Designing an antibody against a DUF4255 domain protein

The target is a DUF4255 domain-containing protein from Acetobacteraceae.

Target sequence: MDGSILGDASLSLQRMLEDEIRISFPDTSVSLESPKLARPNAPGEMVVSLWLHRVSRQADMLNHPPRRIGPDRVEAPRLPIDLHFLATPLGGDAVTRQRLLGVTLQALQANAVLAADRLAAPLVAAGIDALRLHLEPYDTEDLARLWHALSEPFELCAAYVVDFVLLPAGSQPRPAARVVDRRLRFGAAPAVAG

The binder is an antibody Fv, numbered sequentially along each chain.

Starting design: VH: QVQLVQSGGEVKKPGASVKVSCKASGYIFRQSDISWVRQAPGQGLEWMGWISPRNGKTNYEQKFQGRVTMTTDTSTGTAYMELRSLTSDDTAVYYCARDNNEIYGPDPLDALDVWGQGTTVTVSS VL: DIQLTQSPDSLAVSLGERATINCKSSQSLYDEFFEFNELAWYQQKPGQPPKLLIYWGSTRASGVPDRFSGSGSGTDFTLTISSLQAEDVAVYYCQQRYTAPYTFGGGTKVDIK

The predicted pose of the binder on its target:
């Protein structure tokens, strides 16, 4: 598992969102830049900024010893991180931005699970089965704090958290040594028939 | 400024329970976890567990499992730690701390970066 | 559980001299995915809560003087105070954040000689 999965996840989401938005807004693009950098220069241009602004650890899961699920079986390793995105329509007039946000929300809701056949190939090769998208329900005060951190005038936006669904270790979990019961030497334990 | 303000000290008898509050301000409460750490007189720091305000998920150190309950009230930005079936071994100062796990963002940091002032719990017969 | 052993238990250092505190982990704290060590250092002055000094093994927290530095990787970590000041009299703790329970070292008391 290499660190490029963050970029590959962002690219997968960009492609999905852009395809969905262009059904209604054919000339609109999705930028992975911050709202500040993505803001269009030309009058009438529309862009949705899909900005990965924060990555956090799910501390209870990262670097866990493999959990034992049977005498000779352990659960596959997991990558417990949350990706925090801000989707911000930019450009145009106010009503057009509101309509674009509506289409954006519709697209993100319709694609709340982005399955493997819609992911960048390196993600699938790294063992990612899906991306899951969840609306993050910020209240007004929280949004104000977030936009203050951006050092930009507030824009109407949607906040989403994305997490990774890992492929099961196939039908045959990898054998492992247990710290508590180590009479078996480190190495493979018998696979359970799947 | 980011602050964690804890409830006042308490004197308890063995077998009782204590509930310590931790009021957070100055940051987005649901973005960070809250860890609880205690320190017996003259002793080092002992991690008790954490709670995530975002989803209510908890992780307790094994010796407290079954005796501790951690909760949050996101409307007030307050975390709570309840420790039941107290013994004299539970006499300590109890701290809450913001458990920051931001790997990438405006202020990346991975540690207990802001601490409450501590709440002294004394268990005596 | 990961155990952290600090050494020495206490030390006395003259003002302006270097203080060195060691923390040894029972297993590696290096996160291969994010490529950093999951170790933090805290300072606790008498009657006060702990204060964060260092995270990720060597990154100084905001507002921490340059005389504090962290080094090491894997299982062996060091906190160095390059020129001890009177306000540095405290107990210093390491903490691992690699896996729960997020244990602390036993502490090192630093005094002025």
């Amino acid at each position: 598992m290499d660190g490029s999965i963050l970029g590959d996840a962002s690219l997968s989401l960009q492609r999905m969102l852009e395809d969905e938005i262009r059904i209604s807004f054919p000339d609109t693009s999705v930028s992975l830049e911050s709202p500040k950098l993505a803001r269009p220069n030309a009058p009438g241009e529309m862009v949705v900024s899909l900005w990965l602004h924060r990555v956090s650890r799910q501390a209870d899961m990262l670097n866990h010893p493999p959990r034992r699920i049977g005498p000779d079986r352990v659960e596959a390793p997991r990558l417990p991180i949350d990706l925090h995105f801000l989707a911000t329509p930019l450009g145009g007039d106010a009503v057009t931005r509101q309509r674009l946000l509506g289409v954006t929300l519709q697209a993100l809701q319709a694609n709340a699970v982005l399955a493997a056949d819609r992911l960048a190939a390196p993600l699938v090769a790294a063992g990612i089965d899906a991306l899951r998208l969840h609306l993050e329900p910020y209240d007004t005060e929280d949004l104000a704090r977030l936009w203050h951190a951006l050092s930009e005038p507030f824009e109407l936006c949607a906040a989403y958290v994305v997490d990774f669904v890992l492929l099961p270790a196939g039908s045959q979990p990898r054998p492992a040594a247990r710290v508590v019961d180590r009479r078996l030497r480190f190495g493979a334990a018998p696979a359970v028939a799947g | 400024q980011v602050q964690l303000v804890q409830s006042g000290g308490e004197v308890k008898k063995p077998g009782a329970s204590v509930k310590v509050s931790c009021k957070a301000s100055g940051y987005i409460f649901r973005q960070s976890d809250i860890s609880w750490v205690r320190q017996a007189p003259g002793q080092g720091l002992e991690w008790m567990g954490w709670i995530s305000p975002r989803n209510g998920k908890t992780n307790y150190e094994q010796k407290f499992q079954g005796r501790v309950t951690m909760t949050t009230d996101t409307s007030t930005g307050t975390a709570y730690m309840e420790l039941r079936s107290l013994t004299s071994d539970d006499t300590a100062v109890y701290y809450c701390a913001r458990d920051n796990n931001e790997i990438y963002g405006p202020d990346p940091l991975d540690a207990l970066d802001v601490w409450g002032q501590g709440t002294t719990v004394t268990v005596s017969s | 559980d990961i155990q952290l052993t600090q050494s020495p238990d206490s030390l006395a250092v003259s003002l302006g001299e270097r203080a060195t505190i060691n923390c040894k982990s029972s297993q590696s704290l290096y996160d291969e995915f994010f490529e950093f060590n999951e170790l933090a250092w805290y300072q606790q002055k008498p009657g006060q809560p702990p204060k964060l000094l260092i995270y990720w093994g060597s990154t100084r927290a905001s507002g921490v003087p340059d005389r504090f530095s962290g080094s090491g990787s894997g299982t062996d970590f060091t906190l160095t105070i390059s020129s001890l000041q009177a306000e540095d009299v405290a107990v210093y703790y390491c903490q691992q954040r690699y896996t729960a329970p997020y244990t602390f070292g036993g502490g090192t008391k630093v005094d002025i000689k």

The site includes a target strand running through Arg54, Val55 and Arg57, the stretch that follows it, and a helix bearing Asp142 and Arg145. Every structure and outcome here is a model's prediction, not an experimental finding. Each round mutates the current lead, and its mutations are carried forward only if they improve on it.

Problem: In round 1, heavy-chain Gln31 to His is made in CDR-H1. Would you predict a stronger or weaker binder?

Solution: Stronger, in the model, and this becomes the current lead. Histidine keeps glutamine's hydrogen bonds to target Arg54 and Tyr138 and adds packing against Tyr138. Its flat, polar ring probably suits a spot that offers both an aromatic surface and hydrogen-bond partners.

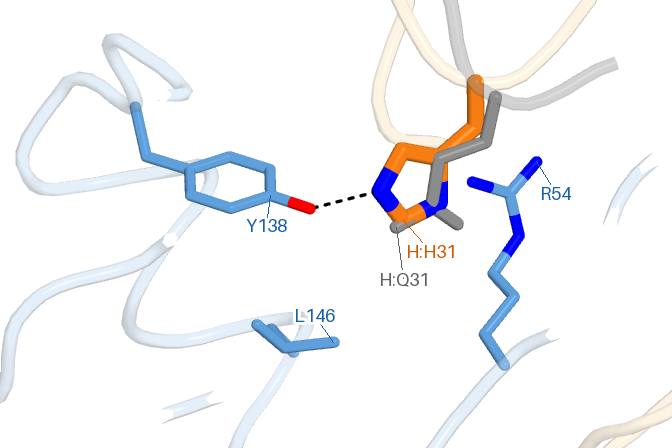
Heavy-chain Gln31 to His near target Arg54 and Tyr138, with the old side chain gray, the new one orange and target residues blue. Only one of the repeated predictions is pictured each time, with dashes for its possible hydrogen bonds; the text follows the consensus of the predictions, so the two can differ.

Problem: Does reverting heavy-chain His31 to Gln, together with Ile103 to Val in CDR-H3, leave predicted binding unchanged?

Solution: Yes, essentially. Glutamine gives up the Tyr138 packing and the backbone hydrogen bond to target Arg54. Valine keeps the backbone pairing with target Val55 and trades contact with Phe186 for packing on Val55. A loss and a gain may be cancelling.

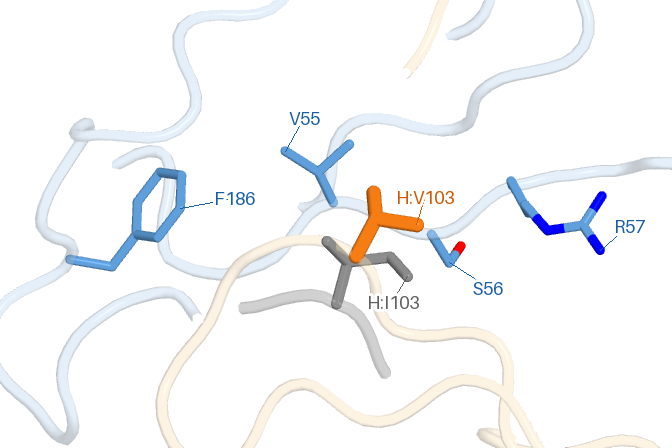
Heavy-chain Ile103 to Val beside target Val55, Ser56, Arg57 and Phe186.

Problem: Would heavy-chain Ile103 to Val with Pro108 to Val help or hurt the modelled interaction?

Solution: Help, and both join the current lead. Val103 now pairs its backbone with target Gly187 as well as Val55, and packs on Val55, Arg57 and Phe186. Val108 grazes Gly187, where proline had no steady contact, and light-chain Trp56 also reaches Gly187. The loop may settle more closely, though neither mutation is tested alone.

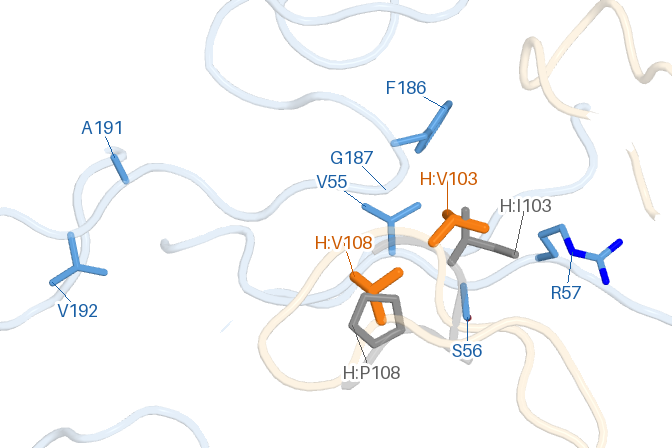
Heavy-chain Ile103 to Val and Pro108 to Val, with target Val55, Arg57, Phe186 and Gly187.

Problem: With heavy-chain Ile28 to Ser and light-chain Phe33 to Asp, would you expect a stronger or weaker binder?

Solution: Much weaker, by prediction, and the model cannot place the antibody reliably. Ile28 had rested on target Tyr138, Asp142, Arg145 and Leu146, and Phe33 on Leu79, Pro80, Ile81 and Val179. Small polar side chains probably cover these patches poorly, but either mutation could be responsible.

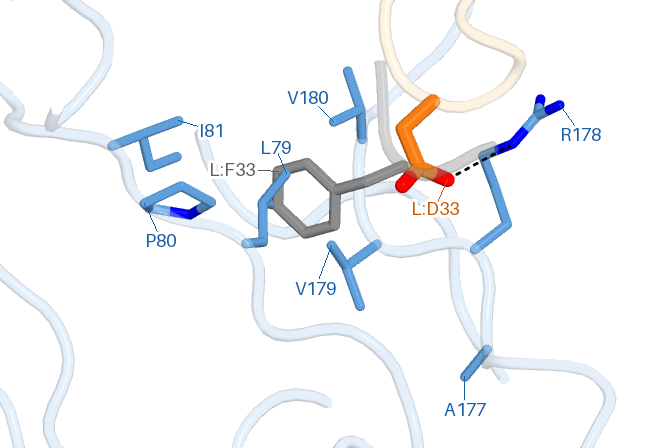
Light-chain Phe33 to Asp near target Leu79, Pro80, Ile81 and Val179.

Problem: Do heavy-chain Ile28 to Arg and light-chain Glu35 to Gln leave computed binding unchanged?

Solution: No, it falls sharply, and no dependable pose emerges. Arginine brings positive charge to a packing site beside target Arg145, while glutamine cannot keep Glu35's salt bridge to target Arg178. Both are plausible costs.

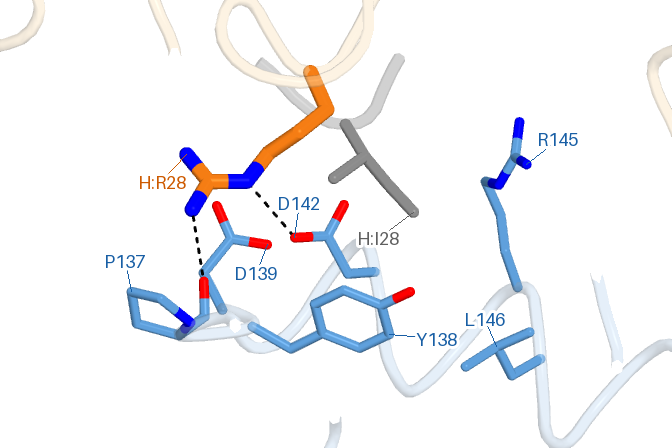
Heavy-chain Ile28 to Arg among target Tyr138, Asp142, Arg145 and Leu146.

Problem: Would heavy-chain Val103 to Asp help or hurt the predicted interaction?

Solution: Hurt, greatly, leaving the pose uncertain. Target Arg57 is nearby, but valine also packs on Val55 and Phe186 while pairing through its backbone. Burying a carboxylate there probably costs more than any attraction to arginine repays.

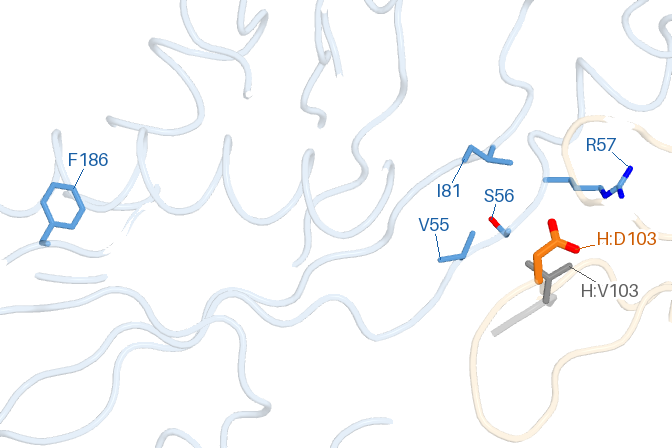
Heavy-chain Val103 to Asp beside target Val55, Arg57 and Phe186.

Problem: If heavy-chain Tyr27 to Gly and Asn101 to Tyr were made, would you predict a stronger or weaker binder?

Solution: Far weaker, in the model. Tyr101 keeps the backbone pairing with target Arg57 and reaches Ala59, but loses asparagine's additional hydrogen bond to Arg57. Tyr27 had only brushed target Arg145, yet its neighbor Ile28 now loses Tyr138, Asp142 and Arg145. Tyr27 may help shape CDR-H1, though this pair cannot establish that.

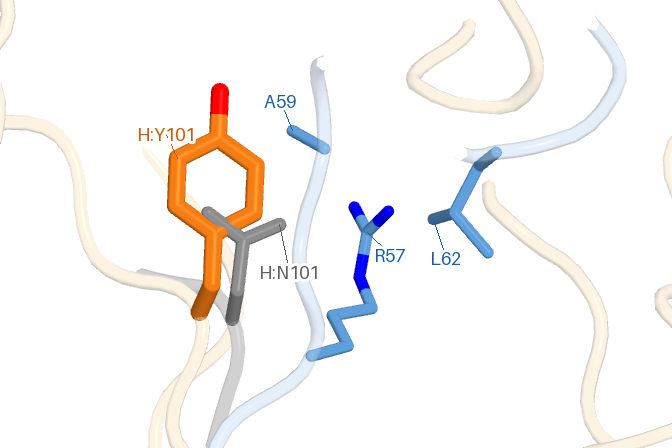
Heavy-chain Asn101 to Tyr near target Arg57, Ala59 and Leu62.

Problem: Do light-chain Tyr98 to Leu and Tyr102 to Met, both in CDR-L3, leave predicted binding unchanged?

Solution: Yes, roughly. Position 98 exchanges its contacts with target Asn63 for a backbone hydrogen bond to Arg57. Methionine loses tyrosine's hydrogen bond to the target Ala59 backbone, but light-chain Arg97 gains a backbone bond to Arg57. These exchanges seem to balance.

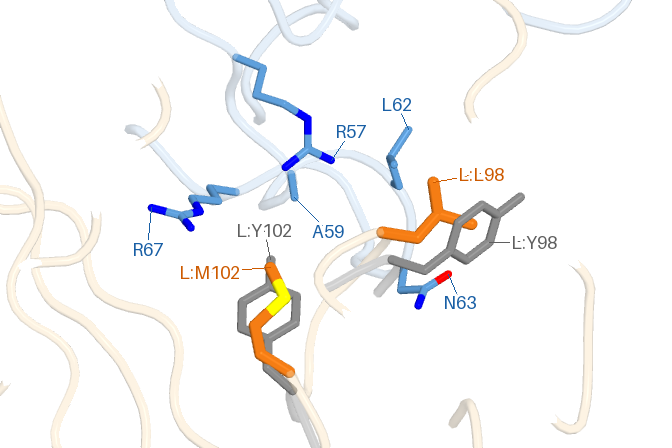
Light-chain Tyr98 to Leu and Tyr102 to Met, with target Arg57, Ala59 and Asn63.

Problem: Would light-chain Arg97 to Lys with Ala100 to Phe help or hurt the computed interaction?

Solution: Help, and both enter the current lead. Lysine still puts positive charge near target Arg57, but adds a backbone hydrogen bond to it. Phenylalanine packs on target Ala59 and Asp60, where alanine had no steady contact. Together these gains appear to outweigh losing the light-chain Glu35 salt bridge and Tyr102 hydrogen bond.

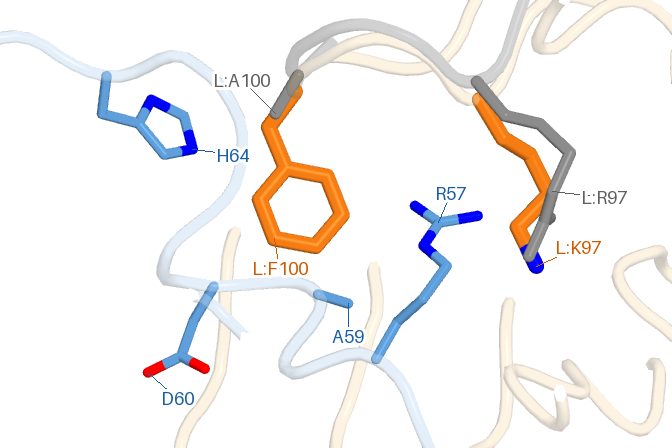
Light-chain Arg97 to Lys and Ala100 to Phe near target Arg57, Ala59 and Asp60.

Problem: With heavy-chain Asp110 to Trp in CDR-H3, would you expect a stronger or weaker binder?

Solution: The prediction is much weaker. Tryptophan still packs on target Arg57 but cannot replace aspartate's salt bridge. Heavy-chain Ile28 and Pro106 also lose contacts, suggesting that the bulky ring disturbs the wider fit.

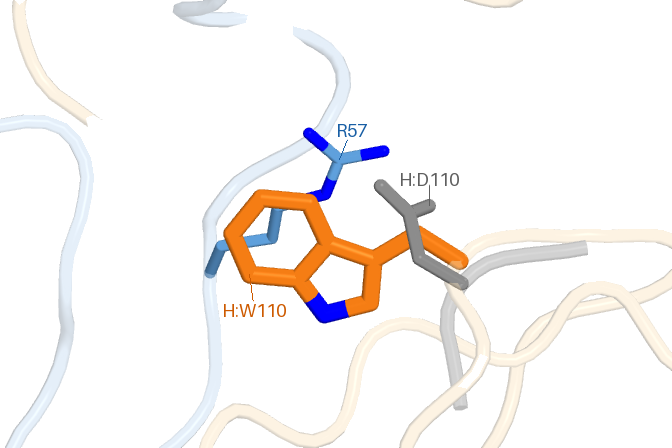
Heavy-chain Asp110 to Trp beside target Arg57, with the old binder laid onto the new pose.

Problem: Does light-chain Tyr98 to Ser leave modelled binding unchanged?

Solution: Yes, just about. The packing and backbone hydrogen bond with target Asn63 disappear, and serine merely grazes Leu62. As round 8 suggested, the tyrosine seems dispensable.

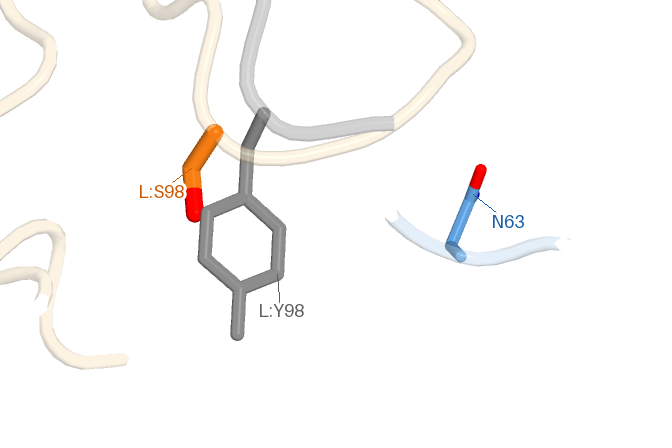
Light-chain Tyr98 to Ser beside target Asn63.

Problem: Would light-chain Asp31 to Glu in CDR-L1, with Tyr98 to Arg, help or hurt the predicted interaction?

Solution: Neither, really. Aspartate had only skimmed target Leu62 and Asn63, whereas glutamate packs on Met61. Arg98 leaves Asn63, pairs its backbone with Met61 and packs on Leu62. Heavy-chain Lys57 loses its salt bridge to target Asp60, so contacts shift without an evident net gain.

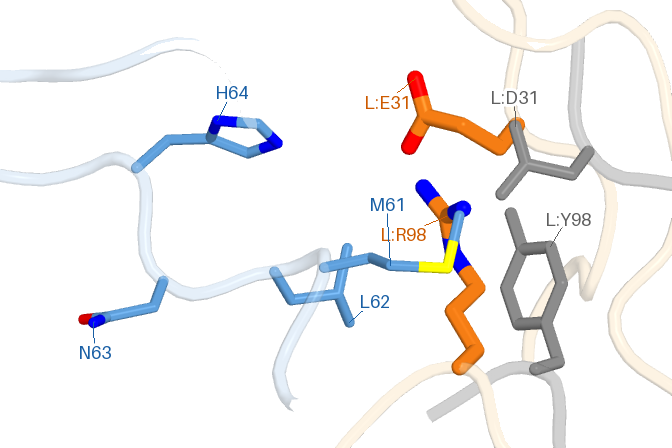
Light-chain Tyr98 to Arg and Asp31 to Glu, with target Met61, Leu62 and Asn63.

Problem: If heavy-chain Tyr27 to His and Arg54 to Tyr in CDR-H2 were made, would you predict a stronger or weaker binder?

Solution: Far weaker, as modelled. Tyr54 replaces a salt bridge to target Asp82 and packing on Val161 with a hydrogen bond to Glu136. His27 packs on target Arg145, but Ile28 loses Tyr138, Asp142 and Leu146. The lost Ile28 packing echoes round 7, although either mutation could contribute.

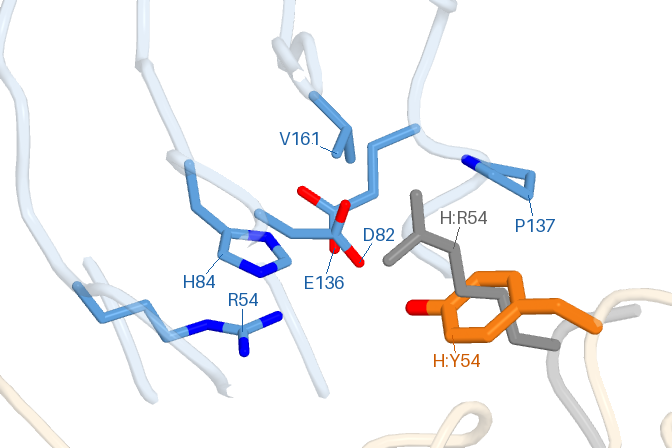
Heavy-chain Arg54 to Tyr near target Asp82, Glu136 and Val161.

Problem: Does heavy-chain Asn101 to Glu leave computed binding unchanged?

Solution: No, it goes down. Glutamate keeps the backbone pairing and packing with target Arg57 and even adds a salt bridge, so the contacts do not explain the loss. Heavy-chain Asp110 and light-chain Glu38 already engage that arginine, and another acid may crowd the charges.

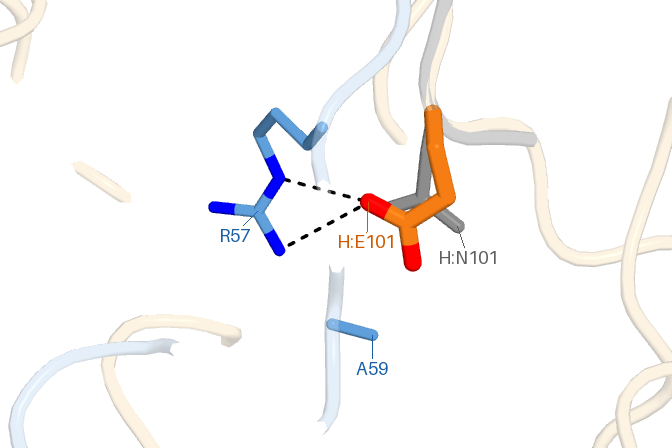
Heavy-chain Asn101 to Glu beside target Arg57 and Ala59.

Problem: Would heavy-chain Arg54 to Ser help or hurt the modelled interaction?

Solution: Neither, really. Serine gives up target Asp82 and Val161 and makes no steady contact instead. That salt bridge therefore seems inessential, which points to His27 or the introduced tyrosine as the trouble in round 13.

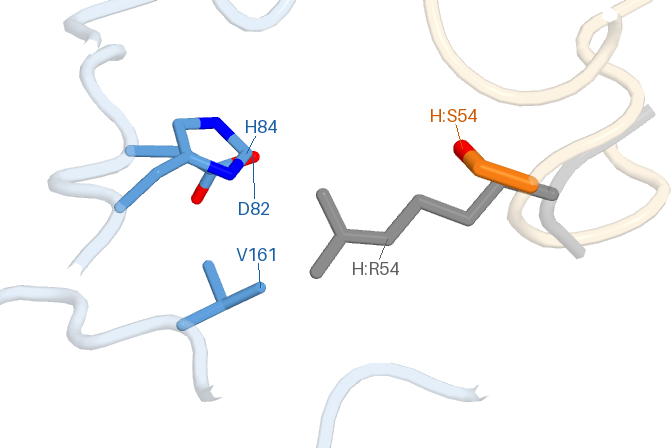
Heavy-chain Arg54 to Ser near target Asp82, His84 and Val161.

Problem: With heavy-chain Tyr27 to Glu and Tyr104 to Phe, would you expect a stronger or weaker binder?

Solution: Much weaker, by prediction. Phe104 keeps the backbone pairing with target Val55 but trades Pro190 contact for Arg54. Glu27 engages target Arg145 more closely, while Ile28 loses Leu146 and heavy-chain Arg30 loses Glu136 and Pro137. A disturbed CDR-H1 is again plausible, though the missing Tyr104 hydroxyl may also matter.

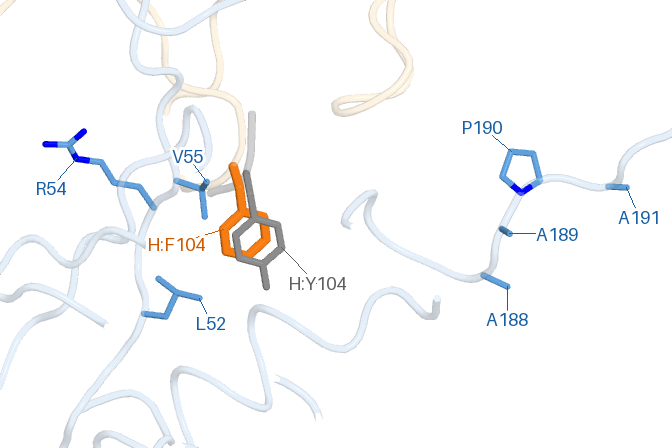
Heavy-chain Tyr104 to Phe near target Arg54, Val55 and Pro190.

Problem: Does light-chain Asp31 to Glu alone leave predicted binding unchanged?

Solution: Yes, much the same. The longer side chain forms a hydrogen bond to target Asn63, as does light-chain Tyr98. Such bonds may add little where water competes for the same groups.

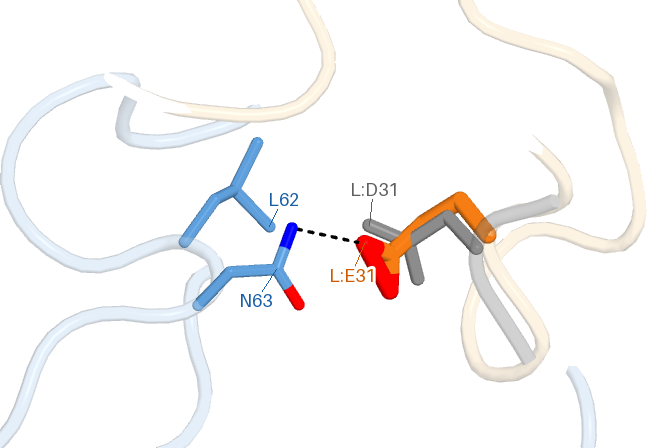
Light-chain Asp31 to Glu beside target Leu62 and Asn63.

The best design is the lead from round 9, carrying heavy-chain Gln31 to His, Ile103 to Val and Pro108 to Val, plus light-chain Arg97 to Lys and Ala100 to Phe. It is predicted to be far better than the start, with a confidently modelled interface.

Final design: VH: QVQLVQSGGEVKKPGASVKVSCKASGYIFRHSDISWVRQAPGQGLEWMGWISPRNGKTNYEQKFQGRVTMTTDTSTGTAYMELRSLTSDDTAVYYCARDNNEVYGPDVLDALDVWGQGTTVTVSS VL: DIQLTQSPDSLAVSLGERATINCKSSQSLYDEFFEFNELAWYQQKPGQPPKLLIYWGSTRASGVPDRFSGSGSGTDFTLTISSLQAEDVAVYYCQQKYTFPYTFGGGTKVDIK

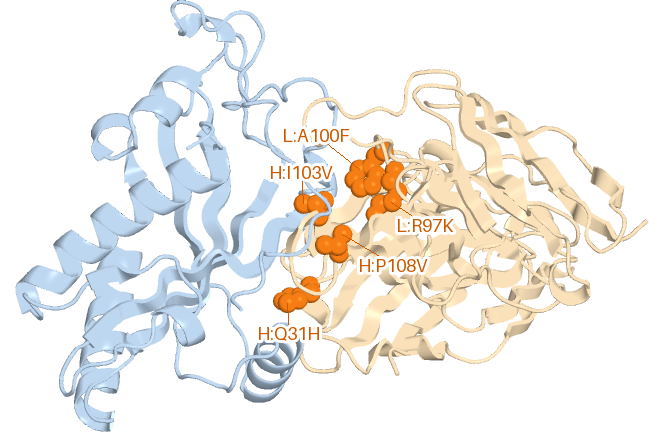
The whole final complex, with the target pale blue, the binder pale orange and side chains that differ from the start as orange spheres.

The predictions favor a CDR-H3 that pairs its backbone with target Val55, Arg57 and Gly187. On the heavy chain, that means a branched hydrophobic residue at 103, neutral Asn101, and Asp110 to meet target Arg57 alongside light-chain Glu38. Around this core they favor heavy-chain His31 and Ile28 against target Tyr138, light-chain Phe33 on the Leu79 to Ile81 patch, and light-chain Phe100, paired with Lys97, over target Ala59 and Asp60.

They disfavor acids at heavy-chain 101 and 103, and tryptophan at 110. Replacing heavy-chain Tyr27, Ile28 or light-chain Phe33 also looks risky, though that evidence comes only from paired mutations. Light-chain 31 and 98 tolerate the changes tried, and heavy-chain 54 accepts serine. For this target, the predictions reward close packing and backbone pairing more consistently than extra salt bridges.